# Fitting a minibinder to the surface of MsrB

This site on peptide methionine sulfoxide reductase MsrB from Caulobacter vibrioides mixes aromatic rings, charged side chains and exposed loop backbone. A binder has to cover the nonpolar parts while compensating polar groups for the water they lose. Every structure and outcome here is computed, and none rests on a binding measurement.

Target sequence: MTDAATLSTAGFDLTPPTEAERERLEANLTAEEARVLLHHGTEAPFCGGLLGEKSPGVYGCRLCGLPLFKHETKFESGTGWPSFYAPFAEDHVVGVRDTSYGMVRIETRCARCDSHQGHVFPDGPAPTRLRYCINSVSLQFVKAGAPLPDPLHRGDKIT

Starting minibinder, 63 residues: MTFEEMEELAQEVKEAGETEEYEKLMKTVEYLKELERQGKTEYDYQYALTYFLQAIEEFKARQ

The two are predicted to dock like this:
């Protein structure tokens, strides 16, 4: 039984991980994954493993598994990072104003675990005119038809 | 910071024996040069520059 206030529009439990759950999930990260997800690092351009991924499927948060993007919204931007014009569901990401390095950008974070994913820019294609510029290491790809990783044991599934 | 200055910083990383990081830094510099040639000096340029600056900060912190 889940509280209606914690369910996303796509039926996912958005309750943040507990401290113990978070520690368990973080222990499975590589140093580069931790640098990006936990410490707001930026992945080197053209080095991410998901840049050329074209298969049907879902891109979930590397830390908590929440679906964040899907194949249908991925597009070739000519940039060094995976690009999406919309999230999996609007309430699966949050935008946070970022003024670091003398820039004004909108950081994209996972709505469930608050991990850093990348940034969103207003230079994307129709229909949204948005470009979510996302670090590959912040994501884990799940091919269409495969079960979601569900590391929080919340019954995460595509319905 | 000029591209020459960035290349000098990347060379310091190479001289410290961090060959893989050096290659990522130089790939980033070449990408920044290409973006500048194309007049694309906003979002992607800023993002690539952020990676470069973070990587140099982290390198200096571990020296």
């Amino acid at each position: 039984m889940t509280d209606a206030a914690t369910l996303s529009t796509a039926g996912f439990d958005l309750t943040p991980p507990t401290e113990a759950e978070r520690e368990r999930l973080e222990a499975n990260l590589t140093a580069e994954e931790a640098r990006v997800l936990l410490h707001h690092g930026t992945e080197a351009p053209f080095c991410g493993g998901l840049l050329g991924e074209k298969s049907p499927g879902v891109y979930g948060c590397r830390l908590c598994g929440l679906p964040l993007f899907k194949h249908e919204t991925k597009f070739e931007s000519g940039t060094g990072w995976p690009s999406f014009y919309a999230p999996f569901a609007e309430d699966h990401v949050v935008g946070v104003r970022d003024t670091s390095y003398g820039m004004v950008r909108i950081e994209t974070r996972c709505a469930r675990c608050d991990s850093h994913q990348g940034h969103v820019f207003p230079d994307g294609p129709a229909p949204t005119r948005l470009r979510y510029c996302i670090n590959s290491v912040s994501l884990q790809f799940v091919k269409a038809g495969a079960p979601l990783p569900d590391p929080l044991h919340r019954g995460d599934k595509i319905t | 910071m000029t591209f020459e200055e960035m290349e000098e910083l990347a060379q310091e990383v190479k001289e410290a024996g961090e060959t893989e990081e050096y290659e990522k830094l130089m790939k980033t510099v070449e990408y920044l040069k290409e973006l500048e040639r194309q007049g694309k000096t906003e979002y992607d340029y800023q993002y690539a520059l952020t990676y470069f600056l973070q990587a140099i900060e982290e390198f200096k912190a571990r020296q």

The binder meets MsrB through its second and third helices and the loop between them. Each candidate is made from, and compared with, the best design so far, called the reference.

## The third helix

What does Tyr47Leu + Thr50Ile do to the starting design?

Prediction: This candidate is predicted to bind better and becomes the reference. Binder Leu47 keeps tyrosine's packing against target Trp81, His119, Phe121 and Cys133, but gives up target Thr42 and a hydrogen bond to the Cys133 backbone. Binder Ile50 adds target Met103 to its contact with Tyr101, which binder Gln54 and Glu57 no longer touch. This comparison alone cannot credit either substitution.

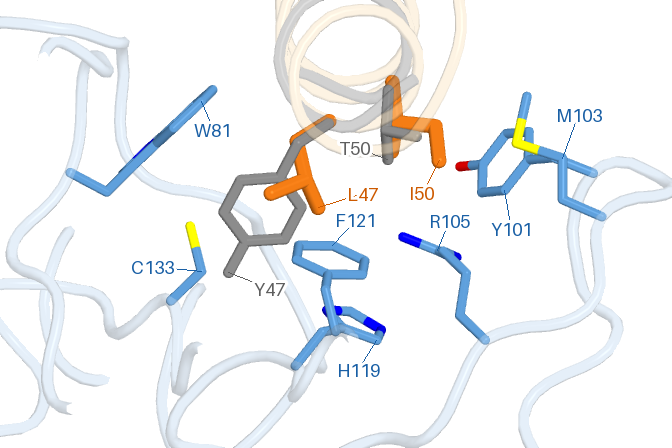
Tyr47Leu + Thr50Ile, with old side chains gray, new ones orange, and target residues including Trp81, Tyr101 and Phe121 blue. Here and below, any dashes link polar atoms that lie close in one sampled model; some don't hold up in repeat predictions, and the text doesn't count them.

How does adding a negative charge through Gln46Glu affect the binder?

Prediction: It is predicted to bind better, and Glu46 is carried forward. Both side chains lie against target Met103, so the contacts do not explain the gain. Attraction to nearby target Arg105 is one possibility.

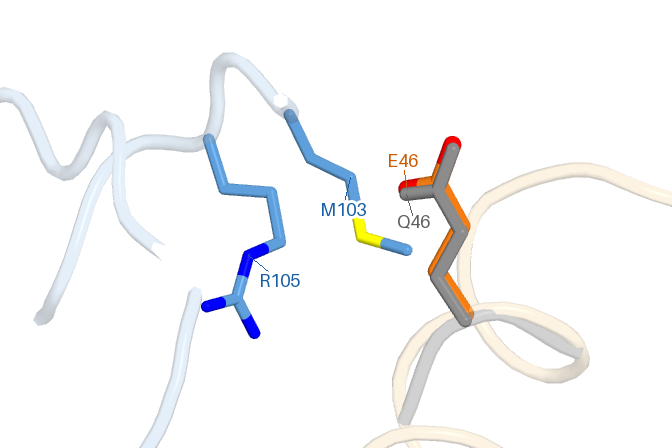
Gln46Glu beside target Met103 and Arg105.

## Contacts with the target's loops

What follows from Tyr43Met + Gln54His, in the binder's loop and third helix?

Prediction: The pair is predicted to bind far worse and is set aside. In the reference, binder Tyr43 rests on target Phe121, Pro122 and Asp123, while binder Gln54 hydrogen-bonds to the backbone of target His40 and Thr42. The candidate cannot be placed reliably, leaving its contacts unknown.

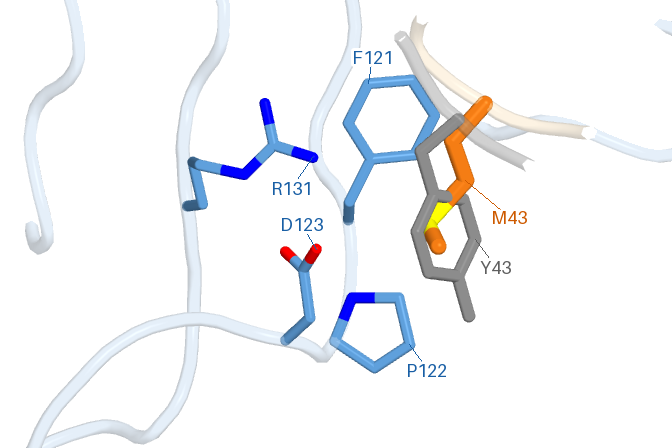
Tyr43Met with target Phe121, Pro122, Asp123 and Arg131.

What happens when Ile50Thr restores the original threonine?

Prediction: The resulting design is predicted to bind better and takes over as the reference. Binder Thr50 keeps target Tyr101 and trades contact with Met103 for a hydrogen bond to target Arg105. A small hydroxyl-bearing side chain seems to suit this partly polar spot better than hydrocarbon alone.

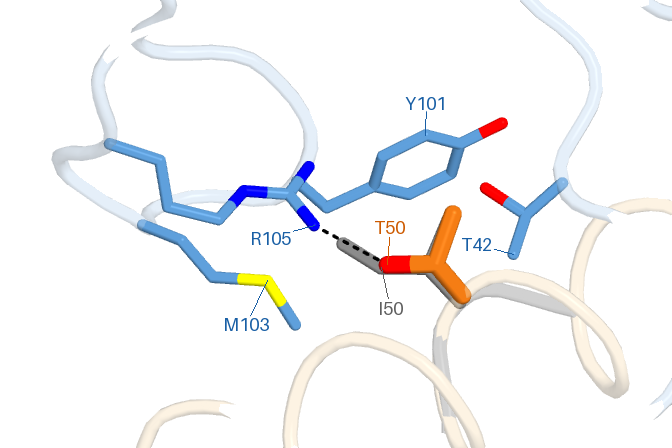
Ile50Thr among target Thr42, Tyr101, Met103 and Arg105.

On the second helix, what is the effect of Thr28Met?

Prediction: With methionine, the binder is predicted to bind far worse, so Thr28 stays. Threonine sits against target Pro45, whereas the candidate yields no dependable bound arrangement. The longer side chain may not fit where the helix approaches the target.

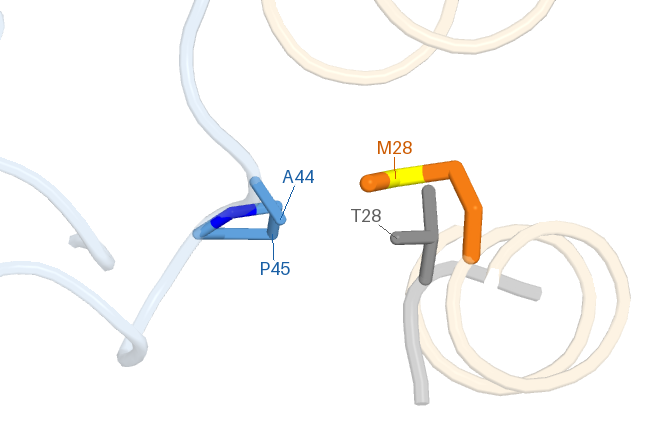
Thr28Met next to target Ala44 and Pro45.

How does Ala48Tyr, on the third helix, fare?

Prediction: It is predicted to bind far worse and is dropped. Binder Ala48 only grazes target Pro45 and Trp81; tyrosine packs against both and hydrogen-bonds to the backbone of target Thr79. Despite further gains along the third helix, binder Lys24 loses target Ala44 and Cys47, and binder Thr28 loses Pro45. The ring may wedge the second helix away.

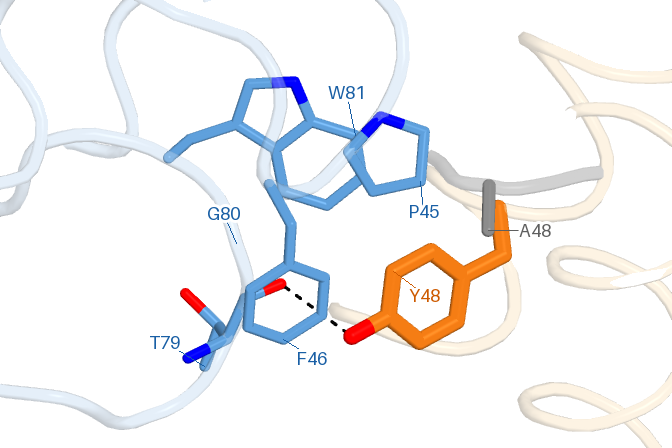
Ala48Tyr with target Pro45, Thr79 and Trp81.

## The pocket around target Trp81

What comes of placing two aromatic side chains on the third helix with Leu47Trp + Thr50Tyr?

Prediction: This candidate is predicted to bind far worse, and the reference stands. Binder Leu47 had occupied the pocket and Thr50 had hydrogen-bonded to target Arg105, but no trustworthy complex emerges with their replacements. Crowding is plausible, though it cannot be assigned to either ring.

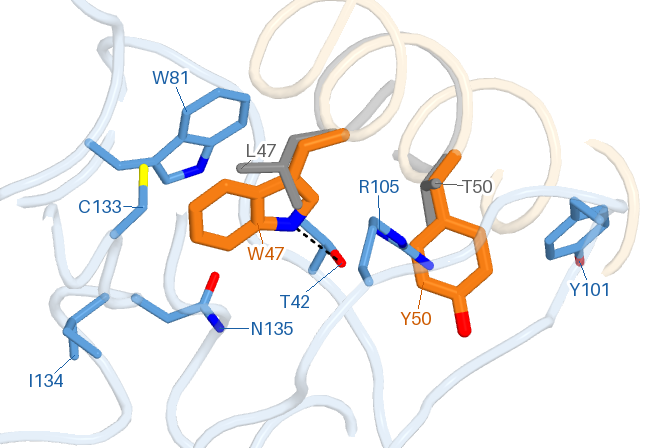
Leu47Trp + Thr50Tyr with target Trp81, Tyr101, Arg105 and Cys133.

What about the smaller side chains of Leu47Thr + Tyr51Val?

Prediction: The binder is again predicted to bind far worse, and neither substitution is kept. Binder Thr47 retains target Trp81 but loses His119, Phe121 and Cys133. Binder Val51 keeps tyrosine's contacts with target Thr42, Ala44 and Pro45 and adds Trp81, while binder Lys24 and Thr28 lose their packing. An underfilled pocket and a shifted binder could both contribute.

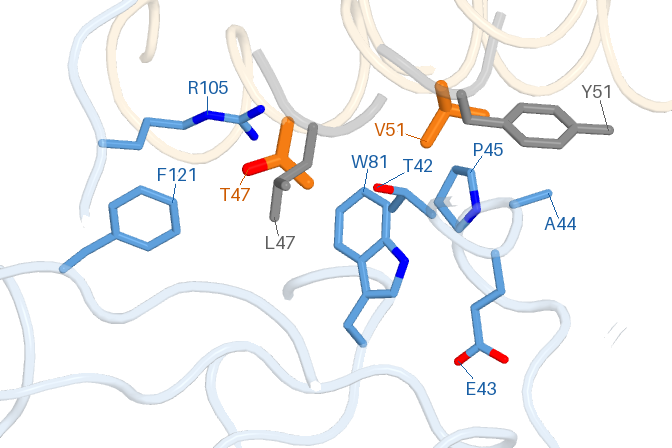
Leu47Thr + Tyr51Val with target Thr42, Pro45, Trp81 and Phe121.

How does Leu47Tyr alone compare with the reference?

Prediction: The tyrosine version is predicted to bind worse, so Leu47 is retained. Tyrosine keeps leucine's partners, adds target Thr42, and hydrogen-bonds to target Asn135 and the Cys133 backbone. However, the hydrogen bonds from binder Tyr31 to the target Gly80 backbone and from binder Thr50 to target Arg105 disappear. Accommodating the ring may cost more than its new contacts return.

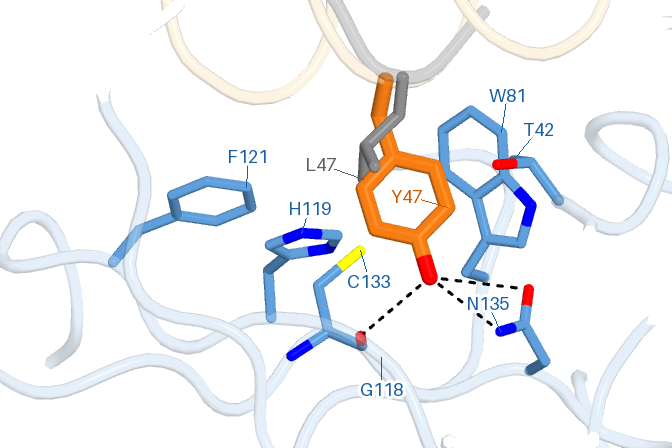
Leu47Tyr among target Trp81, His119, Phe121, Cys133 and Asn135.

## The rim of the pocket

What does Tyr43Val do in the binder's loop?

Prediction: The candidate is predicted to bind far worse, and Tyr43 remains. Valine touches target Met103 and Phe121 but misses Pro122 and Asp123. Farther off, binder Lys24 loses its packing and Tyr31 its hydrogen bond to the target backbone, suggesting that the ring at binder position 43 helps orient the whole binder.

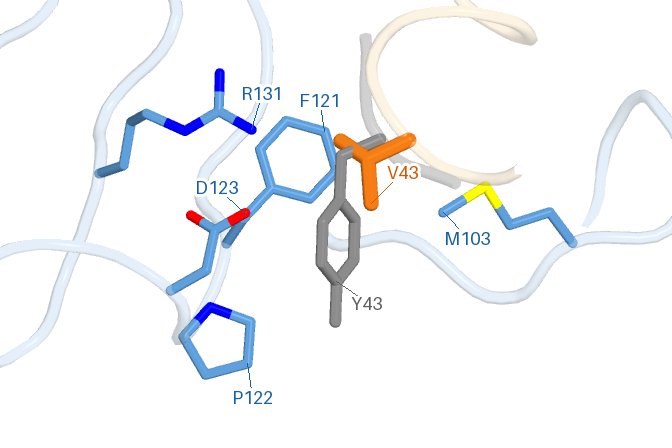
Tyr43Val with target Met103, Phe121, Pro122 and Asp123.

How does the binder respond to Asp44Gly + Tyr51Val on its third helix?

Prediction: It is predicted to bind far worse, and the pair is discarded. In the reference, binder Asp44 touches target Thr79 and forms a salt bridge with Arg131, although it lies near the like-charged target Asp123. Binder Tyr51 covers target Thr42, Ala44 and Pro45. The candidate's placement is too uncertain to read. Glycine removes the charge and may loosen the helix, but valine could share responsibility.

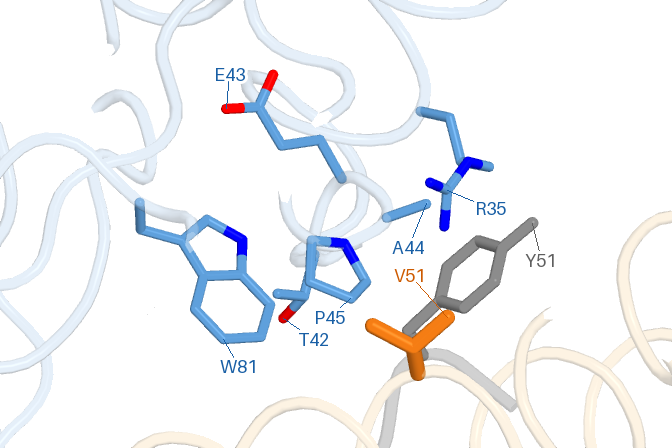
Tyr51Val with target Thr42, Glu43, Ala44 and Pro45.

What results from changing both contacting helices with Tyr31Trp + Gln54Glu?

Prediction: This combination is predicted to bind worse and is not adopted. Binder Trp31 keeps target Pro45, Phe46 and Trp81 and adds Thr79, but lacks tyrosine's hydrogen bond to the Gly80 backbone. Binder Glu54 turns a hydrogen bond with target Arg35 into a salt bridge and still bonds to Thr42. It loses the target His40 backbone, perhaps because glutamate cannot donate a hydrogen bond as glutamine does. Binder Lys24 also leaves target Ala44. Either substitution could account for the decline.

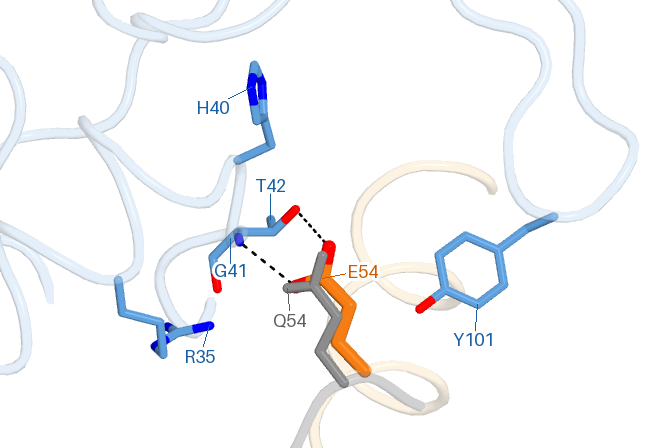
Gln54Glu with target Arg35, His40, Thr42 and Tyr101.

## The pocket wall at target Arg105

What happens when Leu47Glu puts a carboxylate in the pocket?

Prediction: The glutamate version is predicted to bind better and becomes the reference. Binder Glu47 loses target Cys133 but still lies against Trp81, His119 and Phe121, adding a salt bridge with target Arg105 and a hydrogen bond to His119. Its carbon stem appears to preserve much of leucine's packing, while polar partners probably offset the cost of burying its charge.

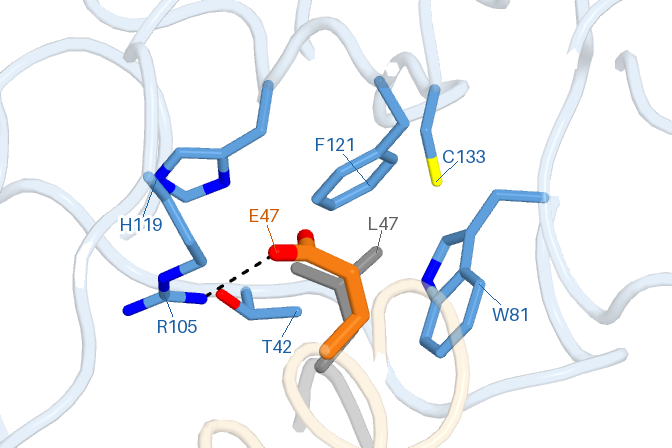
Leu47Glu among target Trp81, Arg105, His119 and Phe121.

With Glu47 in the binder, what is the effect of Glu46Gln?

Prediction: The candidate is predicted to bind about as well as the reference, which keeps Glu46. Either side chain contacts target Met103 and Arg105, and binder Glu58 gains packing against target Arg35. The charge at binder position 46 may matter less now that Glu47 pairs with Arg105.

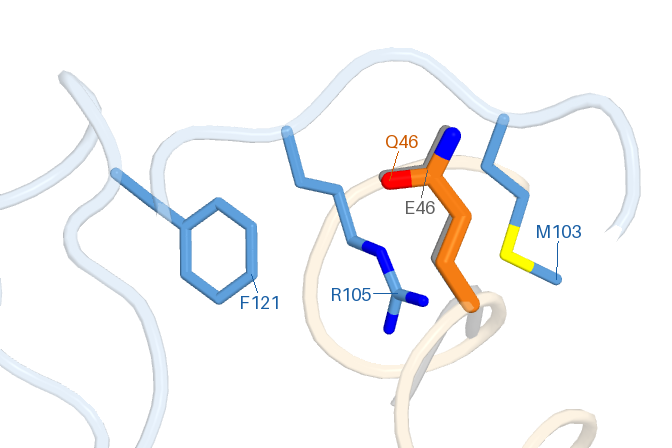
Glu46Gln beside target Met103, Arg105 and Phe121.

## The whole interface

The best design overall differs from the start by Gln46Glu + Tyr47Glu. It is predicted to bind far better than the starting binder, with a confidently modelled interface.

Final sequence: MTFEEMEELAQEVKEAGETEEYEKLMKTVEYLKELERQGKTEYDYEEALTYFLQAIEEFKARQ

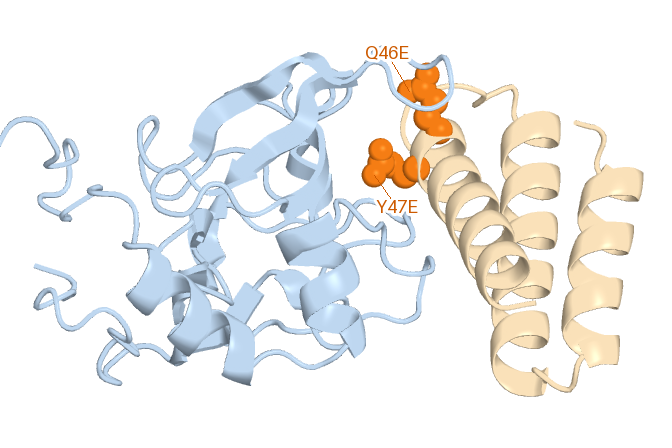
The final complex, with the target pale blue, the binder pale orange, and the side chains from Gln46Glu + Tyr47Glu as orange spheres.

At the center, the predictions favor glutamate at binder position 47, where it can pack against target Trp81 and Phe121 while pairing with Arg105 and His119. Leucine comes next, ahead of tyrosine. They also favor a small, polar threonine at binder position 50, while position 46 accepts glutamate or glutamine once Glu47 is present.

Around that center, the predictions favor aromatic Tyr43 and compact Thr28 and Ala48 on the binder, each supported by a single substitution. The favored design also keeps binder Tyr31 and Tyr51 over target Pro45, binder Asp44 paired with target Arg131, and binder Gln54 bonded to loop backbone, though these were changed only in pairs.

The predictions argue against large side chains at binder positions 28 and 48, a short one at 43, and bulky rings at 47 and 50 together. They also discourage gaining local contacts at the expense of the second helix's fit against the target.